# Nanobody interface design against a Kentron UPF0102 protein

The site posed a problem of mixed chemistry: a short stretch near the target's C-terminus offered nonpolar side chains, with acidic and basic residues close by. A binder had to cover the former without stranding the latter away from water. The target was UPF0102 protein BECKTC1821D_GA0114238_101334 from an unclassified Candidatus Kentron, possibly just one domain of it. All structures and outcomes here reflect a model's prediction of the interface, not laboratory measurement.

Target sequence: MPPGERGARAERAAEDYLRGKGMKTLARNHRCKFGEIDLILGENASDGSITIIFVEVRFRGNPRFGTGAESVDYRKRQRIIMAARHYLQQNPTLRDKPCRFDIVSISPRRKNGNDDICWIPAAFEA

Starting nanobody: QVQLQESGGGLVQAGGSLRLSCAASGNTFSLYPMGWYRQAPGKEREFVAAIYRSGRTYYADSVKGRFTISRDNAKNTVYLQMNSLKPEDTAVYYCASGGGDYWGQGTQVTVSS

The two are predicted to dock like this:
């Protein structure tokens, strides 16, 4: 499978997984000059408020727990944060909403056809 | 890099309490968000709670109001206070940091009815 198709499949799997947790997709592949975010979703709290969830999707070749080499490094995190700021500037009604940065790691699909998904809520902060 | 060691698991009756500890070694404990996860046999690992460097916390819906995550940067330790335990809380509990880069070996919590 070509790498671009693998990445797109991983992003769809992550999106479907998070939507199954009750989140709603706000944007896909948001980009600005200084960075990009794979997925942006909203999660409603019990009080009716919304939290904005910025998601980095990773595709792993090994279904084991992550290592240092598989982490979202400091520079990548800064680029995600810059893209998140850009998104909020373009969507002023969301600027005052709480936000969170999550990681979703997708491991290679097993023979039964289901990818192994590891969701890390609140994986880093701005 | 960070090495994590959980402790405090055990057998407890429903309605009881346990306090889990996660001792961190290494160079930069205070710079990482920390989290607790759990995995019951045959189930996917699930998120329990997270605490940022700033002290801000997040909880899974299933544990809100019953569990409290905290951290003590002077001791390089994260805690999970678990109250009003239910049999459904039975699992191996893992401490994690660095966006999932570092994981402990896990500690077993068993809640009997």
């Amino acid at each position: 499978m070509p790498p671009g198709e693998r990445g797109a499949r991983a992003e769809r799997a992550a999106e479907d997984y998070l939507r199954g947790k009750g989140m709603k997709t706000l944007a896909r592949n948001h980009r600005c000059k200084f960075g990009e975010i794979d997925l942006i979703l909203g999660e409603n709290a019990s009080d009716g408020s919304i939290t904005i969830i910025f998601v980095e999707v990773r595709f792993r070749g090994n279904p084991r727990f992550g290592t240092g080499a598989e982490s979202v490094d400091y520079r990548k995190r800064q680029r995600i944060i810059m893209a998140a700021r850009h998104y909020l500037q373009q969507n002023p009604t969301l600027r005052d909403k709480p936000c969170r940065f999550d990681i979703v790691s997708i491991s290679p699909r097993r023979k039964n056809g289901n990818d192994d998904i590891c969701w890390i809520p609140a994986a880093f902060e701005a | 890099q960070v090495q994590l060691q959980e402790s405090g698991g055990g057998l407890v009756q429903a309605g009881g309490s346990l306090r889990l500890s996660c001792a961190a070694s290494g160079n930069t404990f205070s710079l990482y968000p920390m989290g607790w996860y759990r995995q019951a046999p045959g189930k996917e690992r699930e998120f329990v709670a997270a605490i940022y460097r700033s002290g801000r916390t997040y909880y899974a819906d299933s544990v809100k109001g019953r569990f409290t995550i905290s951290r003590d940067n002077a001791k390089n330790t994260v805690y999970l206070q678990m109250n009003s335990l239910k049999p459904e809380d039975t699992a191996v509990y893992y401490c994690a940091s660095g966006g999932g880069d570092y994981w402990g070996q896990g500690t077993q919590v068993t809640v009997s009815s």

Residues are numbered sequentially along each chain, not by an antibody scheme. Initially, the binder's framework residues Tyr37 and Trp103 lay against target Ile120, and its Phe47 against target Pro121. Its CDR2 reached target Arg100, Ala122 and Glu125. Each round applied changes to the template, meaning the best design so far.

## CDR2 and CDR3 around the target's C-terminal loop

Round 1 combined Y52H+R56G+G100E. Binder Tyr52 had rested on target Ala122 and Glu125, while Arg56 grazed target Pro98 and Cys99, and Gly100 grazed target Ile120. Edited this way, the binder was predicted to bind far less strongly. The model could not place it reliably, and no single change could be blamed.

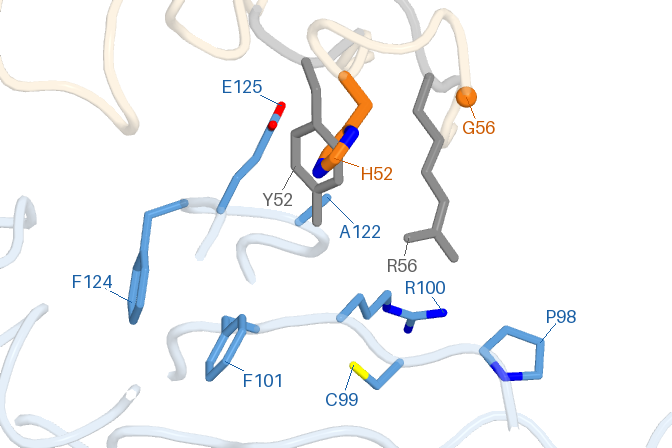
Y52H and R56G near target Pro98, Cys99, Ala122 and Glu125, with old side chains gray, new ones orange and target residues blue. In every panel, a dashed line is a polar contact in that particular model; the text goes by what most predictions agree on, which may be fewer bonds.

Round 2 tried Y52S+G99S+D101E. Besides removing the Tyr52 ring, it altered Gly99, loosely near target Arg58, Ile103, Ile120 and Ala123, and Asp101, loosely near target Arg58 and Glu70. Predicted recognition was poorer than in the template. Ser99 formed a main-chain hydrogen bond with target Ala123, but Ser52 and Glu101 made only glancing contacts. The pose shifted, taking binder Trp103 off target Ile120 and putting binder Glu44 beside the like-charged target Asp116. Either could have contributed.

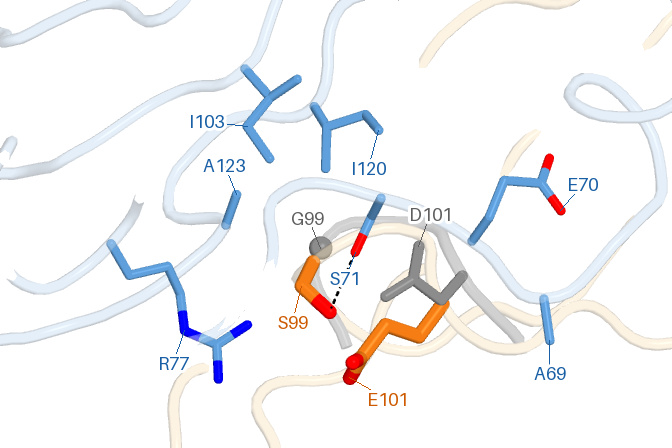
D101E and G99S near target Glu70, Ser71, Ile103 and Ala123.

Round 3 made Y52F, removing the hydroxyl from the ring that lay on target Ala122 and Glu125. Put simply, the binder was expected to stick about as before. Phe52 kept both contacts and added target Phe124, suggesting that the ring did most of the work here. The template kept tyrosine.

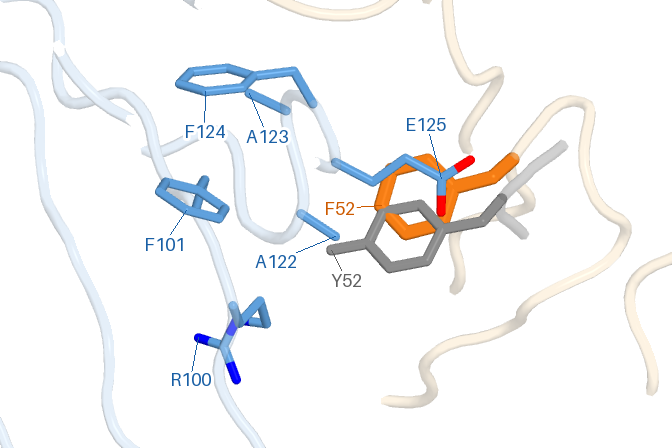
Y52F beside target Ala122, Phe124 and Glu125.

Round 4 made S54A in CDR2, where serine had only brushed target Glu125. The predicted consequence was strengthened binding, and this became the template. Ala54 had no lasting contact with the target, so the contacts did not explain the gain.

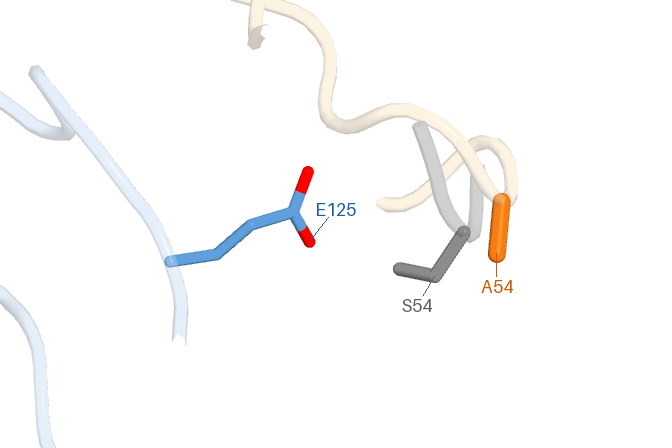
S54A near target Glu125.

Round 5 repeated Y52F on the Ala54 template, where Tyr52 still lay on target Ala122 and Glu125. Per the model, it probably lowered affinity. Phe52 held the same contacts, but binder Arg53 lost its backbone hydrogen bond to target Glu125. The hydroxyl's value seemed to depend on the surrounding loop.

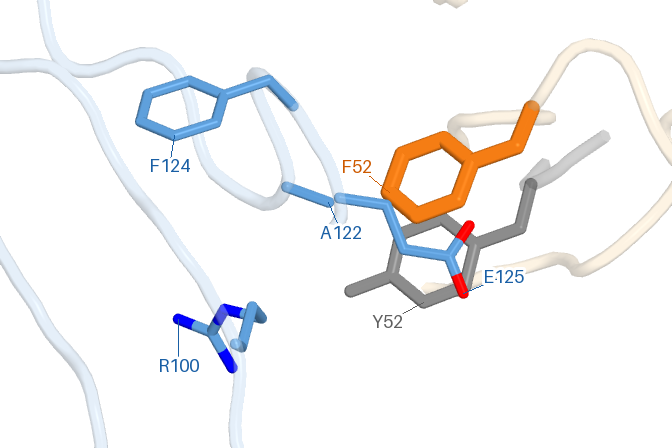
Y52F with target Arg100, Ala122, Phe124 and Glu125.

Round 6 introduced A50Y at a CDR2 position that lightly touched target Pro121 and Ala122. With this change, the binder was predicted to bind much less strongly. No dependable complex emerged, plausibly because the ring had no room against the target loop.

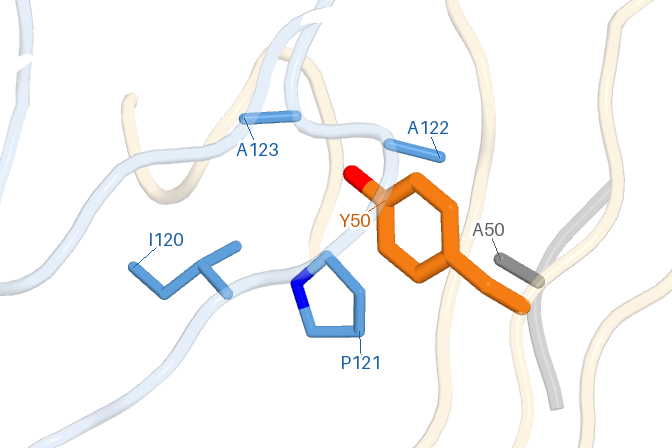
A50Y beside target Pro121 and Ala122.

## CDR3 position 99 and the CDR2 flank

Round 7 made G99Y, replacing a glycine whose backbone hydrogen-bonded to target Arg58. Modelled recognition was about equal to the template's, and the change was not kept. Tyr99 retained that bond, hydrogen-bonded to target Arg77 and leaned on target Arg77, Ile103 and Ala123. The pose shifted: binder Tyr32 and Tyr52 gained contacts, while Pro33 left target Phe124 and Arg53 lost its bond to target Glu125. Gains and losses apparently cancelled.

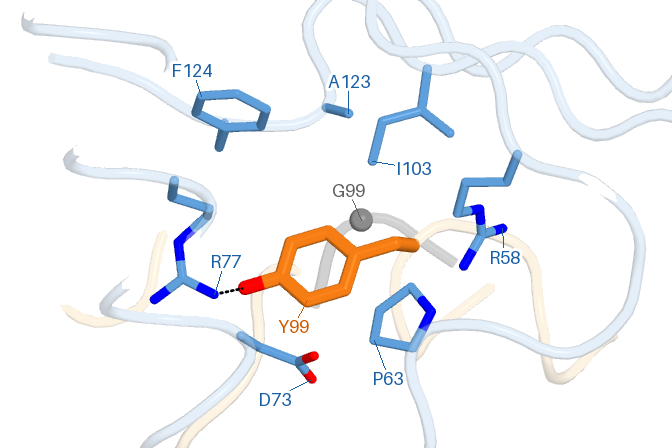
G99Y among target Arg58, Arg77, Ile103 and Ala123.

Round 8 made Y58W in CDR2, where tyrosine lay against target Arg100. In short, the binder was predicted to stick more tightly, and Trp58 was carried forward. It covered both target Arg100 and Ala122, and binder Tyr52 gained a hydrogen bond to the backbone of target Phe124. The broader indole probably bridged the target's strand and terminal loop better.

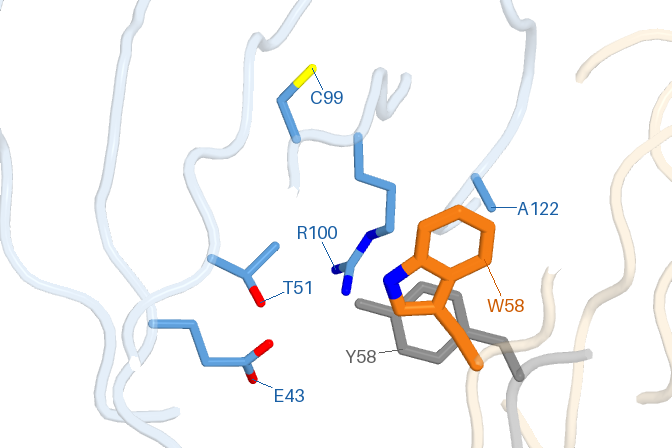
Y58W against target Arg100 and Ala122.

Round 9 combined R53N+A54S+G99Q. Arg53 had held target Glu125 through packing, a salt bridge and a backbone hydrogen bond. Ala54 had no steady partner, and Gly99 skimmed target Arg58, Ile103, Ile120 and Ala123. The computed consequence was stronger binding, and all three changes entered the template.

Asn53 made no lasting contact, but the restored Ser54 hydrogen-bonded to target Glu125. Gln99 bonded to the backbone of target Val72 and nestled against target Val72 and Ile103. In the shifted pose, binder Tyr52 lost its bond to target Phe124, while binder Glu44 gained a hydrogen bond to target Tyr17 and a salt bridge with target Lys21. The wider footprint may have outweighed the losses, though no change could be credited alone.

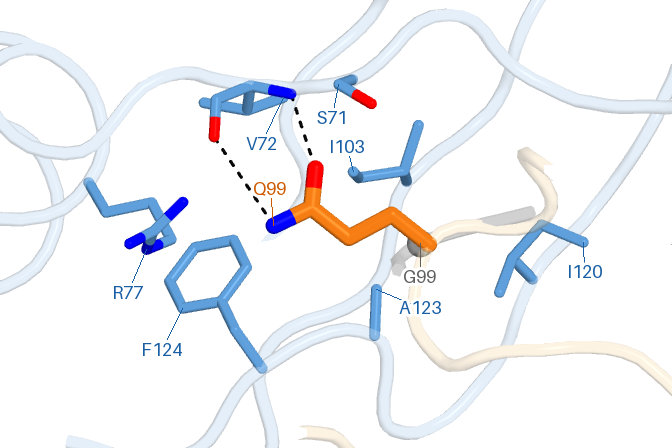
G99Q near target Val72 and Ile103.

## CDR3 position 101 and CDR2 position 58

Round 10 made D101Q, replacing an aspartate hydrogen-bonded to target Ser71. According to the model, affinity probably stayed about the same, and Asp101 was retained. Gln101 kept the bond and also pressed against the serine, suggesting that negative charge was not essential.

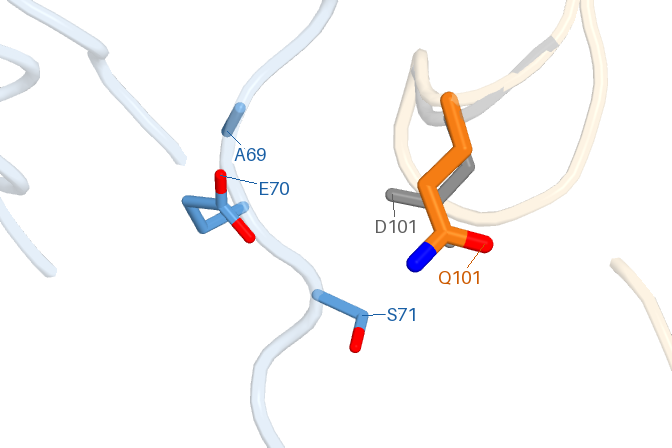
D101Q beside target Ala69, Glu70 and Ser71.

Round 11 made the reversion W58Y. Trp58 by then spanned target Thr51, Cys99, Arg100 and Ala122. So edited, the binder was expected to bind less strongly. Tyr58 reached only target Arg100 and Ala122, and binder Tyr37 lost target Pro121, again suggesting that ring area mattered.

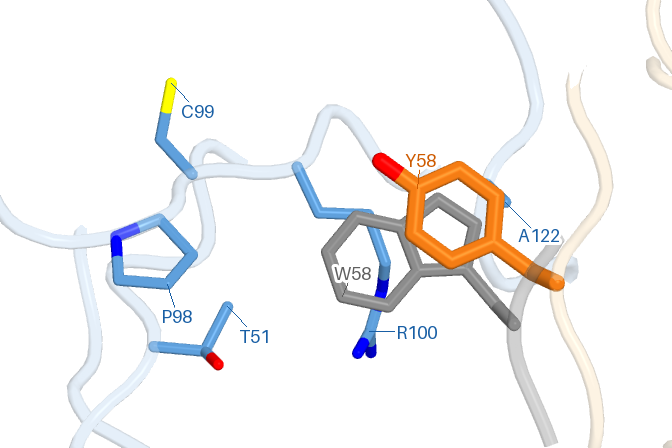
W58Y with target Thr51, Cys99, Arg100 and Ala122.

Round 12 made D101H, again replacing the partner of target Ser71. Predicted recognition fell below the template's. Yet His101 kept a hydrogen bond to that serine, bonded to the backbones of target Glu70 and Ser71, and lay against both. These richer contacts did not account for the decline.

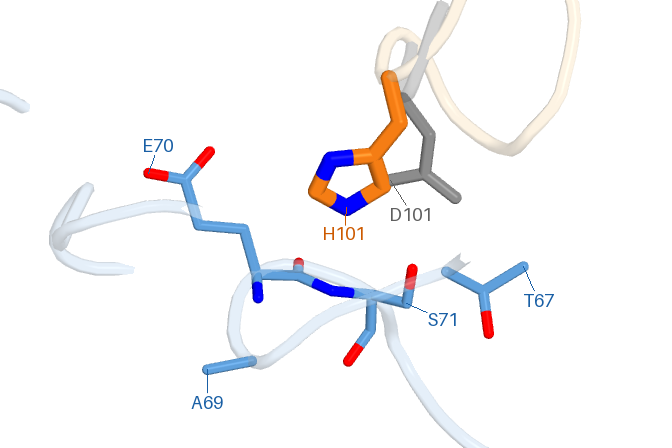
D101H beside target Glu70 and Ser71.

## Binder positions facing target Ala122 to Glu125

Round 13 made Y52K, putting a flexible cation in place of the ring on target Ala122 and Glu125. Put simply, the binder was predicted to stick far less tightly. The model found no trustworthy arrangement. Any attraction to the glutamate presumably could not offset losing the ring and bringing charge against a nonpolar spot.

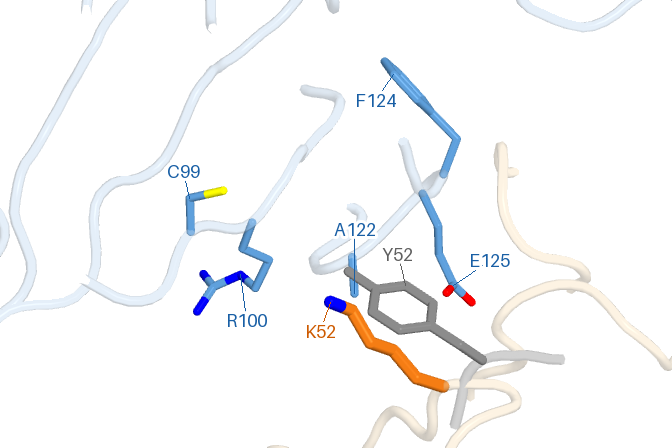
Y52K near target Arg100, Ala122 and Glu125.

Round 14 combined W58Y+G98S+D101R. Trp58 had covered target Thr51, Cys99, Arg100 and Ala122, Gly98 had brushed target Ile120, Ala122 and Ala123, and Asp101 had bonded to target Ser71. The predicted consequence was greatly weakened binding. Tyr58 stayed on target Arg100 and Ala122 and bonded to the backbone of target Cys99, but Ser98 had no steady contact and Arg101 merely grazed target Ala69. The drop exceeded that of W58Y alone, implicating one or both CDR3 changes.

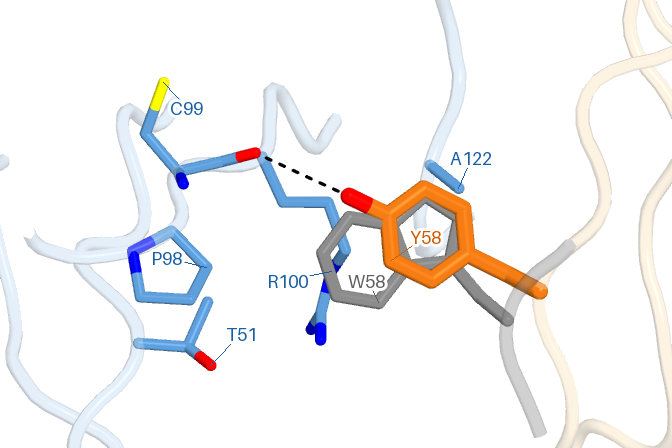
W58Y beside target Thr51, Cys99, Arg100 and Ala122.

Round 15 made G98V at the glycine skimming target Ile120, Ala122 and Ala123. Per the model, this probably lowered affinity sharply, and no reliable docking was found. Although the neighbours were nonpolar, valine may have crowded them or disfavored a backbone shape that glycine allowed.

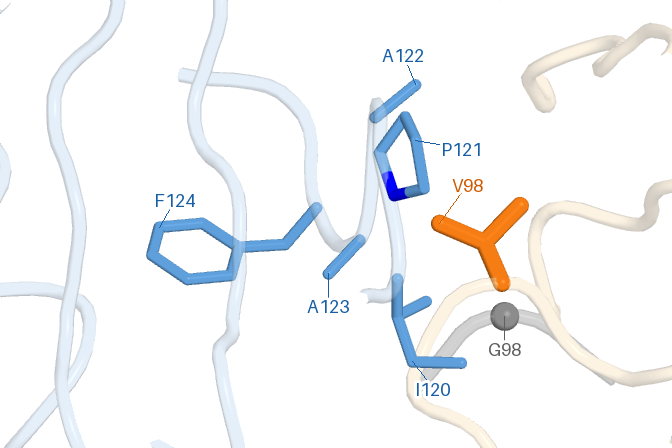
G98V near target Ile120, Ala122 and Ala123, with the variant laid onto the template's pose.

Round 16 combined P33D+Y52Q+R56S. Pro33 in CDR1 had rested on target Ala123 and Phe124, Tyr52 on target Ala122 and Glu125, and Arg56 had grazed target Pro98, Cys99 and Glu125. With these changes, the binder was predicted to bind far less strongly, and its placement was uncertain. Polar groups replacing rings over a largely nonpolar patch were a plausible cause, though the changes were not separated.

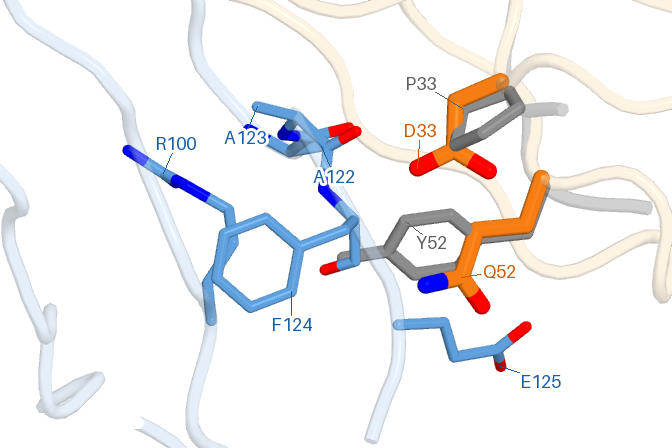
Y52Q and P33D near target Ala122, Ala123, Phe124 and Glu125, with the variant laid onto the template's pose.

Round 17 made Y52G, deleting the side chain that covered target Ala122 and Glu125. Modelled recognition was poorer than in the template. Gly52 only skimmed the glutamate, which gained backbone hydrogen bonds from binder Asn53 and Ser54 and contact with Trp58. However, Trp58 left target Thr51 and Cys99. Neighbours seemed to compensate partly for the gap, perhaps explaining why glycine cost less than lysine.

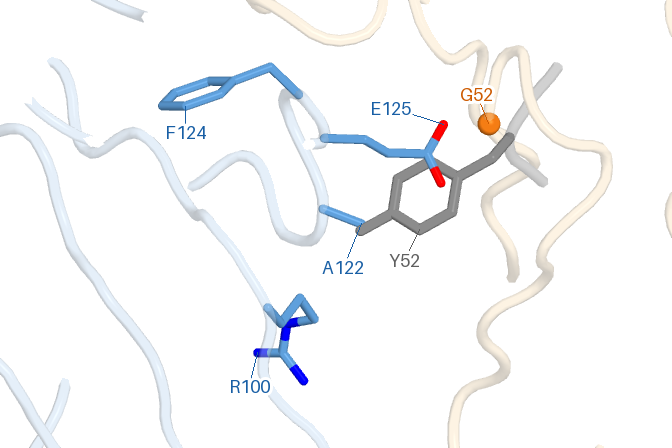
Y52G near target Arg100, Ala122, Phe124 and Glu125.

## The whole interface

The best design came from round 9 and differed from the start by R53N+Y58W+G99Q, position 54 having returned to serine. It was predicted to bind far better than the starting nanobody, with a confidently modelled interface.

Final nanobody: QVQLQESGGGLVQAGGSLRLSCAASGNTFSLYPMGWYRQAPGKEREFVAAIYNSGRTWYADSVKGRFTISRDNAKNTVYLQMNSLKPEDTAVYYCASGQGDYWGQGTQVTVSS

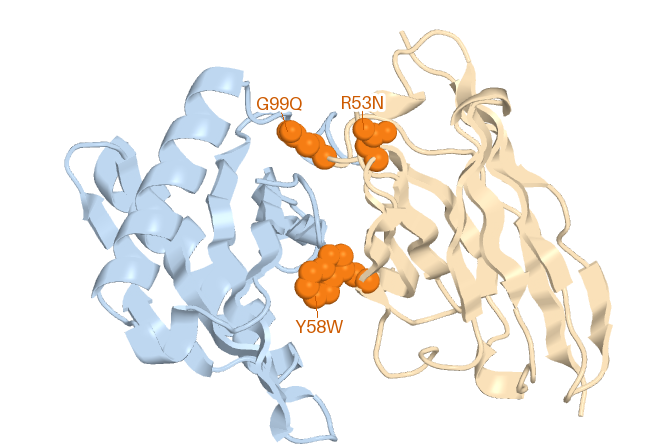
The final complex, with the target pale blue, the binder pale orange and side chains that differ from the start as orange spheres.

The predictions favored nonpolar cover along target Ile120 to Phe124, supplied by binder Trp103, Tyr37, Phe47 and Pro33. In CDR2, they favored tyrosine at 52 over target Ala122 and Glu125, and tryptophan at 58 across target Thr51, Cys99, Arg100 and Ala122.

Polar partners lined the edges: binder Ser54 for target Glu125, Gln99 for the backbone of target Val72, and Glu44 for target Tyr17 and Lys21, although these contacts arrived together and their separate worth was unresolved. At binder position 101, aspartate or glutamine suited target Ser71.

The predictions argued against bulk at binder Ala50 and Gly98, loss of the ring or a positive charge at 52, a return to tyrosine at 58, and histidine at 101. Extra contacts alone did not reliably improve predicted binding.